The target is ribosome maturation factor RimM from a Bacteroidales bacterium.

Target sequence: MRKAIDKANCTEIGYVKKTHGVKGEVQIVFQEGLDELIEGLDYLFFDVEGLLVPFFIDSIFSIGPNSAILQFETLRSKEKAAAFAGCKLFIETEAFDDSDVEFSPQLLKGFVLIDQHRKERGTITAVDDYGGNMVFTVGKGRNELLVPFHDDLLLEFDPRKKKIVMQCPEGL

Starting binder: VKIKYKFKKRPKYNIYIVTIYFYNDDGDDDDDDNVVEAAFFVDDDDEDFDFDDFLSNFEFDPKTKRLYIIR

Predicted starting complex, target first:
């Protein structure tokens, strides 16, 4: 299957935390729950100064929770791997959609939220779990909204346009 | 369709920026829209690294004007 390299069609999944070993292994920190994706992936994109650089995965040494230790085919020394510490990691959004990983609301960060009346309410800037009560922060500053979320409230999901339609409380 | 490549290295990261130019023989393409930029990690110190083999994992499609991973 052919996949185009286009940042607009990619989703952030985590970042490089630090080098791990002398052979260029690195520790990856994932957004909540996304460590489950790693076994189905052949490569990750590193965001290097705004450019997505593909790195093919050679070996996976450990997984989870929310973490992994990886070695990439072309990154084979600690000295060269150190340059990428703090680097954000992306995958194609289509690769996420094709995975067996359960839907995680954390992936909706950065999506535009549209309510049941087709009114655009803003961008999801935070996703928080308060003892099983999921809440989206929509927008920023004084106009931000706190929107409760459950799977049953989700009406439409468009990962390519990064938009959702969901049932929101009346009076927001 | 003719395809031409230019390479520029970012030494801090050992990455190469590849600029892809593509042309039609009859000159129908706009030069502003006929450029694609991609970046790849290349370890200059790895004597076993085969850059041509590495690039074979990628395909440029002049119809879509996009670079694809085909591995």
């Amino acid at each position: 299957m052919r996949k185009a390299i286009d940042k607009a069609n990619c989703t952030e999944i985590g970042y490089v935390k630090k080098t791990h070993g002398v052979k260029g292994e690195v520790q990856i920190v994932f957004q909540e729950g996304l460590d489950e994706l790693i076994e189905g992936l052949d490569y990750l994109f590193f965001d290097v100064e705004g450019l997505l650089v593909p790195f093919f995965i050679d070996s996976i040494f450990s997984i989870g929770p929310n973490s992994a230790i990886l070695q990439f085919e072309t990154l084979r020394s600690k000295e060269k791997a150190a340059a990428f510490a703090g680097c954000k990691l992306f995958i194609e959004t289509e690769a996420f959609d094709d995975s067996d990983v359960e839907f995680s609301p954390q992936l909706l960060k950065g999506f535009v939220l549209i309510d049941q009346h087709r009114k655009e309410r803003g961008t999801i800037t935070a996703v928080d779990d308060y003892g099983g009560n999921m809440v989206f922060t929509v927008g920023k500053g004084r106009n931000e909204l706190l929107v409760p979320f459950h799977d049953d409230l989700l009406l439409e999901f468009d990962p390519r346009k990064k938009k959702i339609v969901m049932q929101c409380p009346e009076g927001l | 369709v003719k395809i031409k490549y230019k390479f520029k290295k970012r030494p801090k990261y050992n990455i190469y920026i590849v600029t892809i130019y593509f042309y039609n023989d009859d000159g129908d393409d706009d030069d502003d829209d006929n450029v694609v930029e991609a970046a790849f990690f290349v370890d200059d110190d790895d004597e076993d690294f085969d850059f041509d083999d590495f690039l074979s994992n990628f395909e440029f499609d002049p119809k879509t004007k996009r670079l694809y991973i085909i591995r």

All structures here are computed, and every effect on binding comes from a calculated interface score rather than an experiment.

## Candidate 1

Q: What do the binder loop mutations Y13A, D44E and R71S do?

A: Predicted binding is greatly reduced, and no reliable complex emerges. In the starting binder, Y13 rests against target V48, E49, A83 and F84, while R71 pairs with target D42 and E73 and lies on F56. D44 has no consistent contact. Shortening Y13 and R71 plausibly removes two anchors, though their effects cannot be separated here.

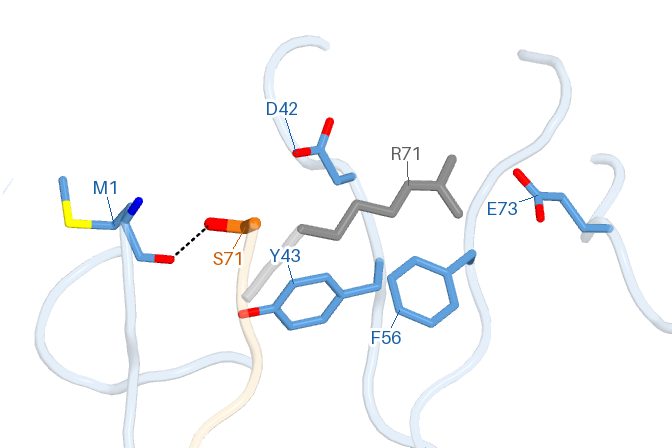
R71S near target D42, F56 and E73, with the old side chain gray, the new one orange and target residues blue. The close-ups each come from a single predicted structure, whose polar contacts are dashed; some don't hold up in repeat predictions, and the text doesn't count them.

## Candidate 2

Q: How does the binder fare with V35P in a loop and E37K and I69V on strands?

A: It is a better predicted binder and becomes the current lead. Position 35 still lacks a stable contact, and 37 only grazes target L51. The smaller V69 keeps the backbone hydrogen bond to target K3 and the packing on I5, Y43 and F56, but loses F45. These contacts do not explain the gain.

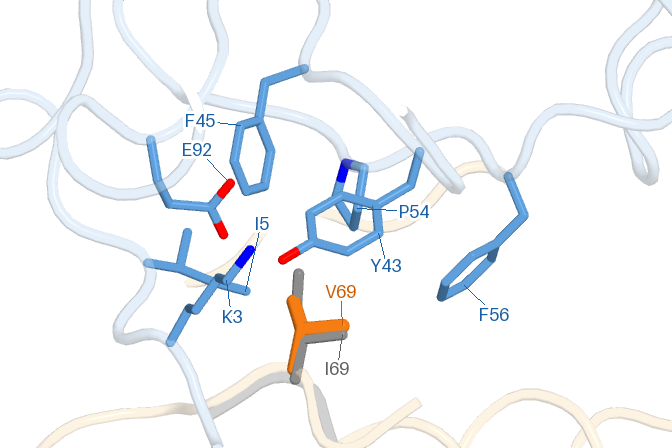
I69V among target K3, I5, Y43, F45 and F56.

## Candidate 3

Q: What follows from the strand mutations I17G and F41L, plus D45E in a loop?

A: The candidate is far inferior by the score, with no trustworthy placement on the target. The lead's I17 covers target L51, F41 meets target F55, T74, L75 and F84, and D45 pairs with target K80. Glycine removes a greasy side chain and may loosen the strand, but the other mutations could also contribute.

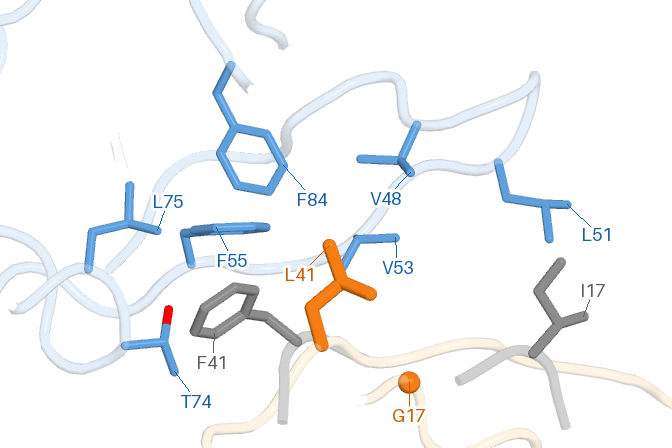
F41L and I17G with target L51, F55, T74, L75 and F84.

## Candidate 4

Q: What does R71V, at the binder's C-terminus, do alone?

A: It makes a much poorer predicted binder, whose position is uncertain. Valine has neither the charge to pair with target D42 and E73 nor arginine's reach along F56. This single mutation suggests that R71 is an anchor, and its loss could be enough to explain candidate 1.

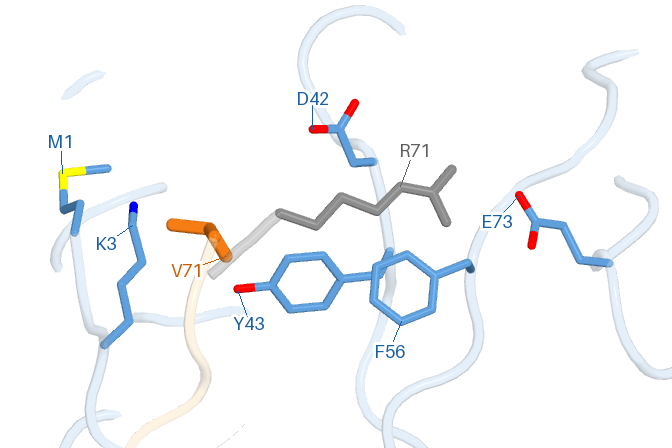
R71V beside target D42, F56 and E73.

## Candidate 5

Q: What about Y68K, on the binder's last strand?

A: Predicted binding is improved, and Y68K joins the current lead. Y68 lies against target R2, K3 and A4, whereas K68 makes no lasting contact, and binder V36 takes over those three residues. Binder E59 and D61 lose their salt bridges to target R2, and binder F58 leaves target I5. Removing the ring apparently lets the target's N-terminal segment settle more favorably.

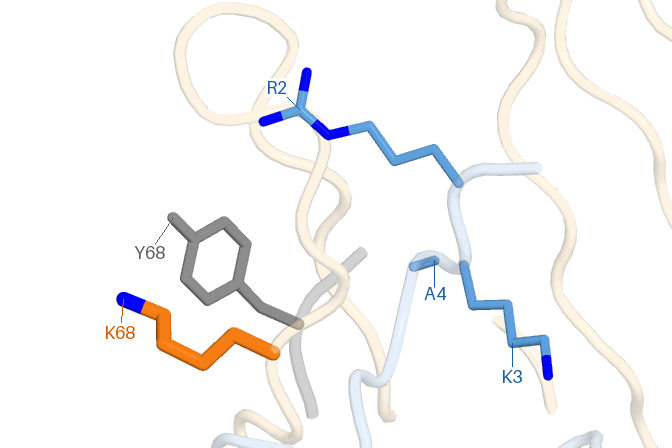
Y68K next to target R2, K3 and A4.

## Candidate 6

Q: How do D45N in a loop, F54V in the helix and L67E on a strand fare together?

A: Predicted binding falls sharply, leaving no dependable model of the complex. The lead's D45 pairs with target K80, and its F54 touches target F56. L67 packs against target A4 and I5, with a backbone hydrogen bond to A4. Neutralizing a charge, shrinking a ring and putting an acid against nonpolar residues could each be costly.

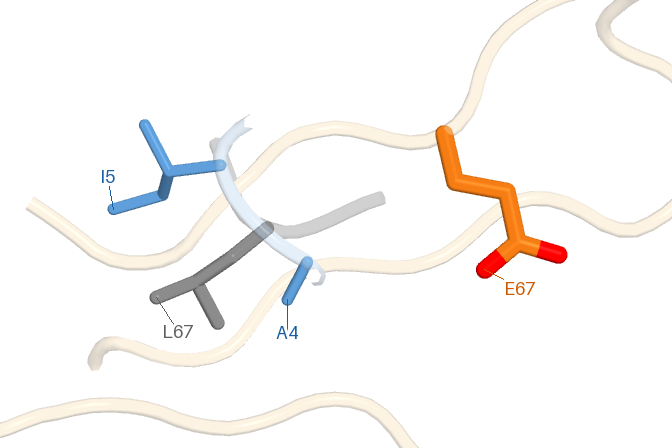
L67E, laid onto the lead's pose, with target A4 and I5.

## Candidate 7

Q: What happens with N14D alone, on the binder's second strand?

A: By the score it is far inferior, and the binder has no convincing placement. N14 only brushes target K80. An acid near a lysine might seem helpful, so the contacts leave this result unexplained.

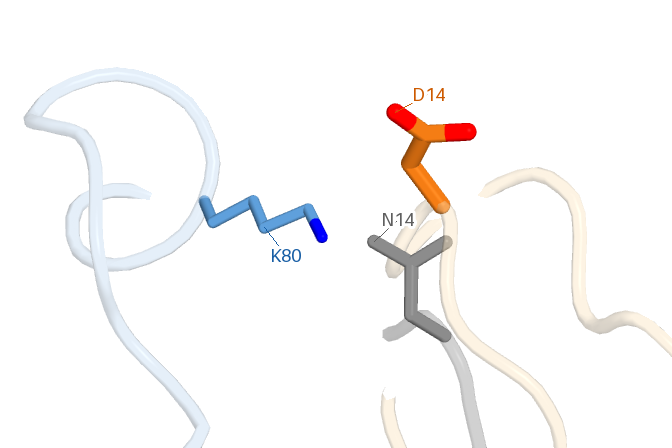
N14D near target K80.

## Candidate 8

Q: What comes of the loop mutation K12N with the strand mutations F40Y and L67I?

A: The result is a far poorer predicted binder with no reliable pose. The lead's K12 has no regular partner, F40 sits on target P54, and L67 lies along target A4 and I5. An added hydroxyl at 40 or branching near the backbone at 67 may fit badly, but neither is tested alone.

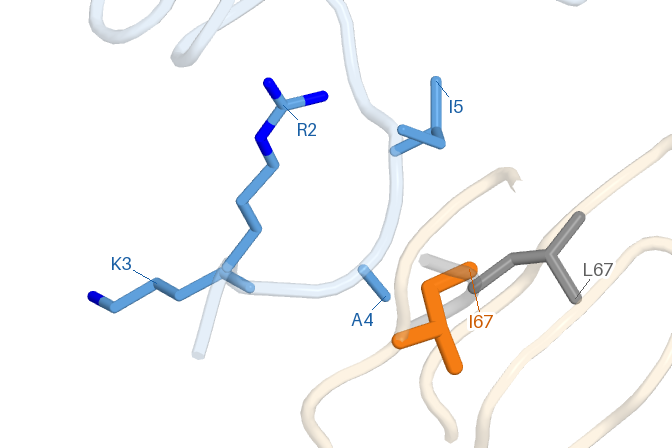
L67I alongside target R2, K3, A4 and I5.

## Candidate 9

Q: How do F54I and N57H in the helix combine with F58L on the next strand?

A: Predicted binding is strongly reduced. All three original residues touch target F56, but afterwards only H57 does. L58 also leaves target P54 and just skims I5. The binder shifts, and its K37 loses backbone hydrogen bonds to target R2 and A4. New contacts, including binder V69 on target F45 and P54, evidently do not compensate.

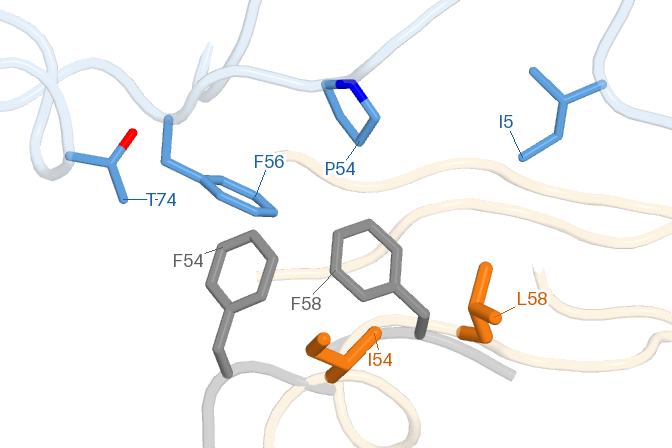
F58L and F54I with target I5, P54, F56 and T74.

## Candidate 10

Q: What do N14G and F41Y on strands, with P35Y in a loop, produce?

A: A poorer predicted binder. Y41 retains the contacts with target F55, T74, L75 and F84, and Y35, like proline, hardly reaches target R2. G14 loses a faint contact with target K80, and binder V36 slips off target K3. These small differences identify no clear cause.

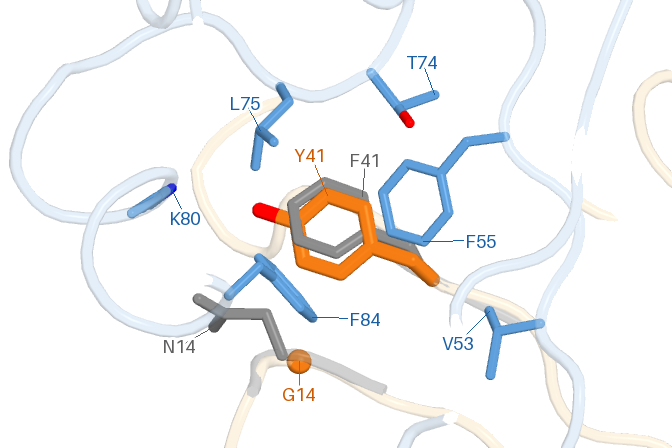
F41Y and N14G with target F55, T74, L75, K80 and F84.

## Candidate 11

Q: What is the effect of the loop mutations K12L, T64R and R71K?

A: The candidate is much inferior by the score and cannot be placed reliably. In the lead, K12 makes no persistent contact and T64 grazes target R2, which R64 might repel. K71 keeps the charge but may not reproduce arginine's pairing with target D42 and E73.

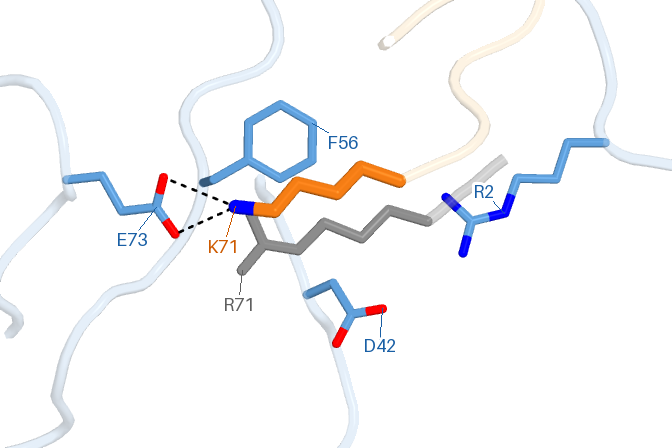
R71K with target D42, F56 and E73.

## Candidate 12

Q: Where do the strand mutations V36L and F41P, with D43K in a loop, take the binder?

A: To improved predicted binding, and all three enter the current lead. P41 keeps target F55 and T74 while trading L75 and F84 for V53 and P54. L36 holds target R2 and A4 but not K3, and K43 gives up the salt bridge to target K80.

Elsewhere, binder P35 gains a backbone hydrogen bond to target R2, binder T19 reaches target M1, and binder A39 moves from target L51 to V53. Binder F54 and N57 leave target F56. A closer fit along this strand may outweigh the losses, though no single mutation can be credited.

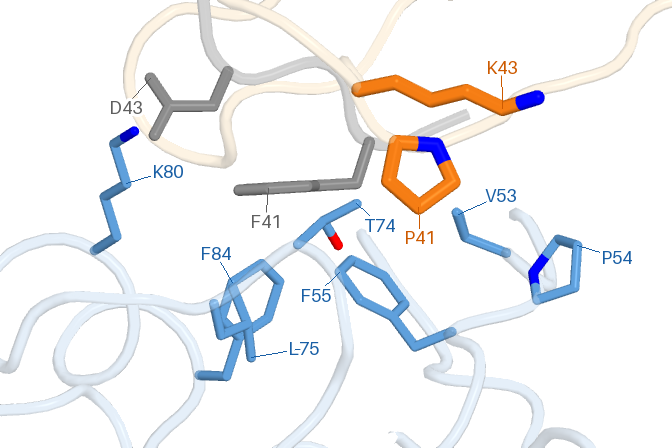
F41P and D43K with target V53, P54, F55, T74 and K80.

## Candidate 13

Q: What changes with R10Q and L36I on strands and K12L in a loop?

A: Predicted binding is essentially unchanged, so the current lead stays. Q10 drops a salt bridge to target E49, and I36 keeps target R2 but loses A4. Meanwhile L12 settles on target A83, and binder A39 regains target L51. Gains and losses may cancel.

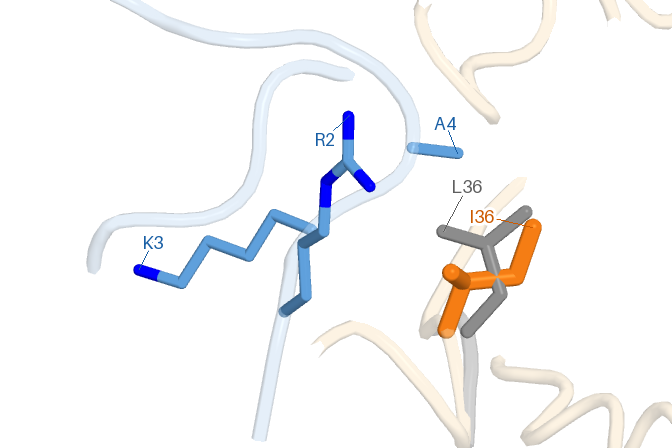
L36I beside target R2, K3 and A4.

## Candidate 14

Q: How do the strand mutations F40W and L67Y fare with D45Q in a loop?

A: They are inferior by the score. W40 reaches the same target residues, P54 and F56, while Q45 loses the salt bridge to target K80. Y67 still touches target A4 but without the backbone hydrogen bond. Binder K65 and R66 also lose hydrogen bonds to target R2 and K3, suggesting a looser hold on the N-terminal segment despite new contacts elsewhere.

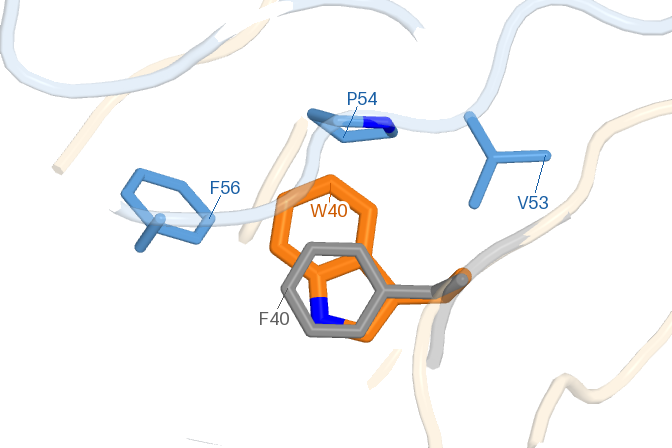
F40W against target V53, P54 and F56.

## Candidate 15

Q: What results from N14H and K65F on strands, plus D45S in a loop?

A: Predicted binding drops steeply, and no credible pose remains. The lead's N14 skims target K80, D45 pairs with it, and K65 hydrogen-bonds through its backbone to target R2. Serine cannot form that salt bridge, though either new ring might also interfere.

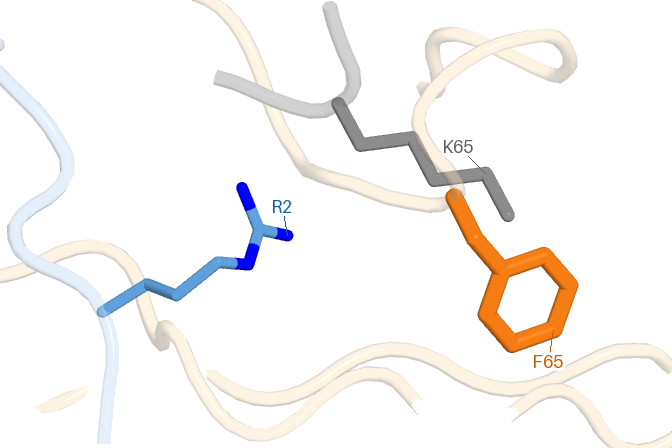
K65F, laid onto the lead's pose, near target R2.

## Candidate 16

Q: What does N57Y, in the binder's helix, do alone?

A: It gives a poorer predicted binder. Unlike the lead's N57, tyrosine reaches target F56. However, binder F40 loses target P54 and F56, and binder R66 loses its hydrogen bond to target K3. The new ring seems to displace more useful contacts than it brings.

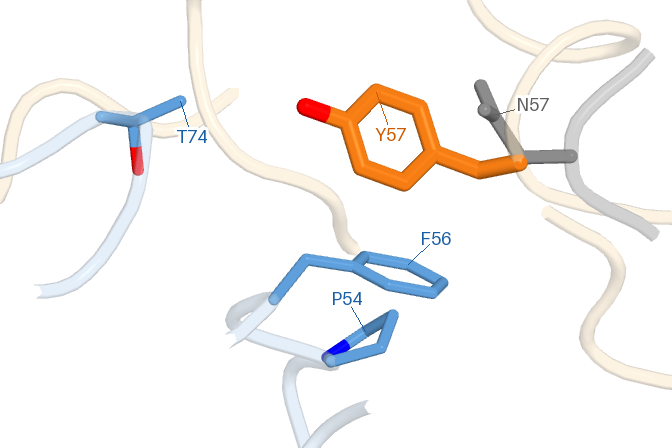
N57Y with target P54, F56 and T74.

## The resulting binder

Candidate 12 is the best overall and a far better predicted binder than the start. It carries V35P, V36L, E37K, F41P, D43K, Y68K and I69V.

Final binder: VKIKYKFKKRPKYNIYIVTIYFYNDDGDDDDDDNPLKAAFPVKDDDEDFDFDDFLSNFEFDPKTKRLKVIR

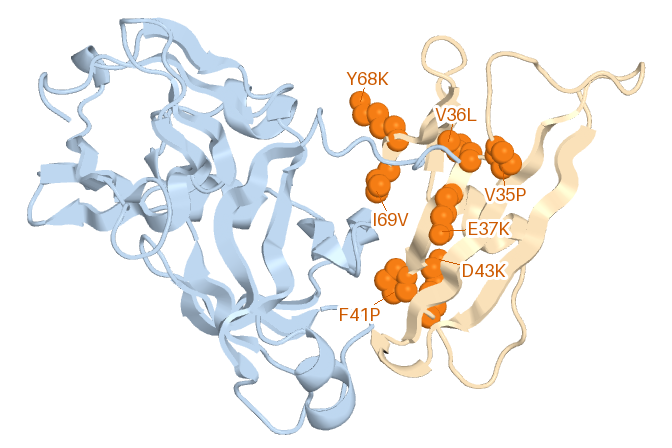
The whole final complex, with the target pale blue, the binder pale orange and side chains that differ from the start as orange spheres.

## What RimM wants from a binder

The predictions favor holding target R2 to A4 through backbone hydrogen bonds from binder positions 35, 37 and 65 to 67, with aliphatic packing from L36 and L67. Lysine suits position 68 better than tyrosine.

The target's greasy surface is best modelled under nonpolar binder side chains: Y13, I15 and I17 around target V48, L51 and F84; A39, F40 and P41 along target V53 to F56; and V69 against target Y43, F45, P54 and F56.

Among charges, the predictions favor binder R71, reaching target E73 and F56. Binder D45, opposite target K80, also looks worth keeping, although its unsuccessful replacements all come with other mutations. The binder's salt bridges from positions 10, 43, 59 and 61 appear expendable.

The clearest mutations to avoid are R71V, N14D and N57Y, each of which reduces predicted binding on its own.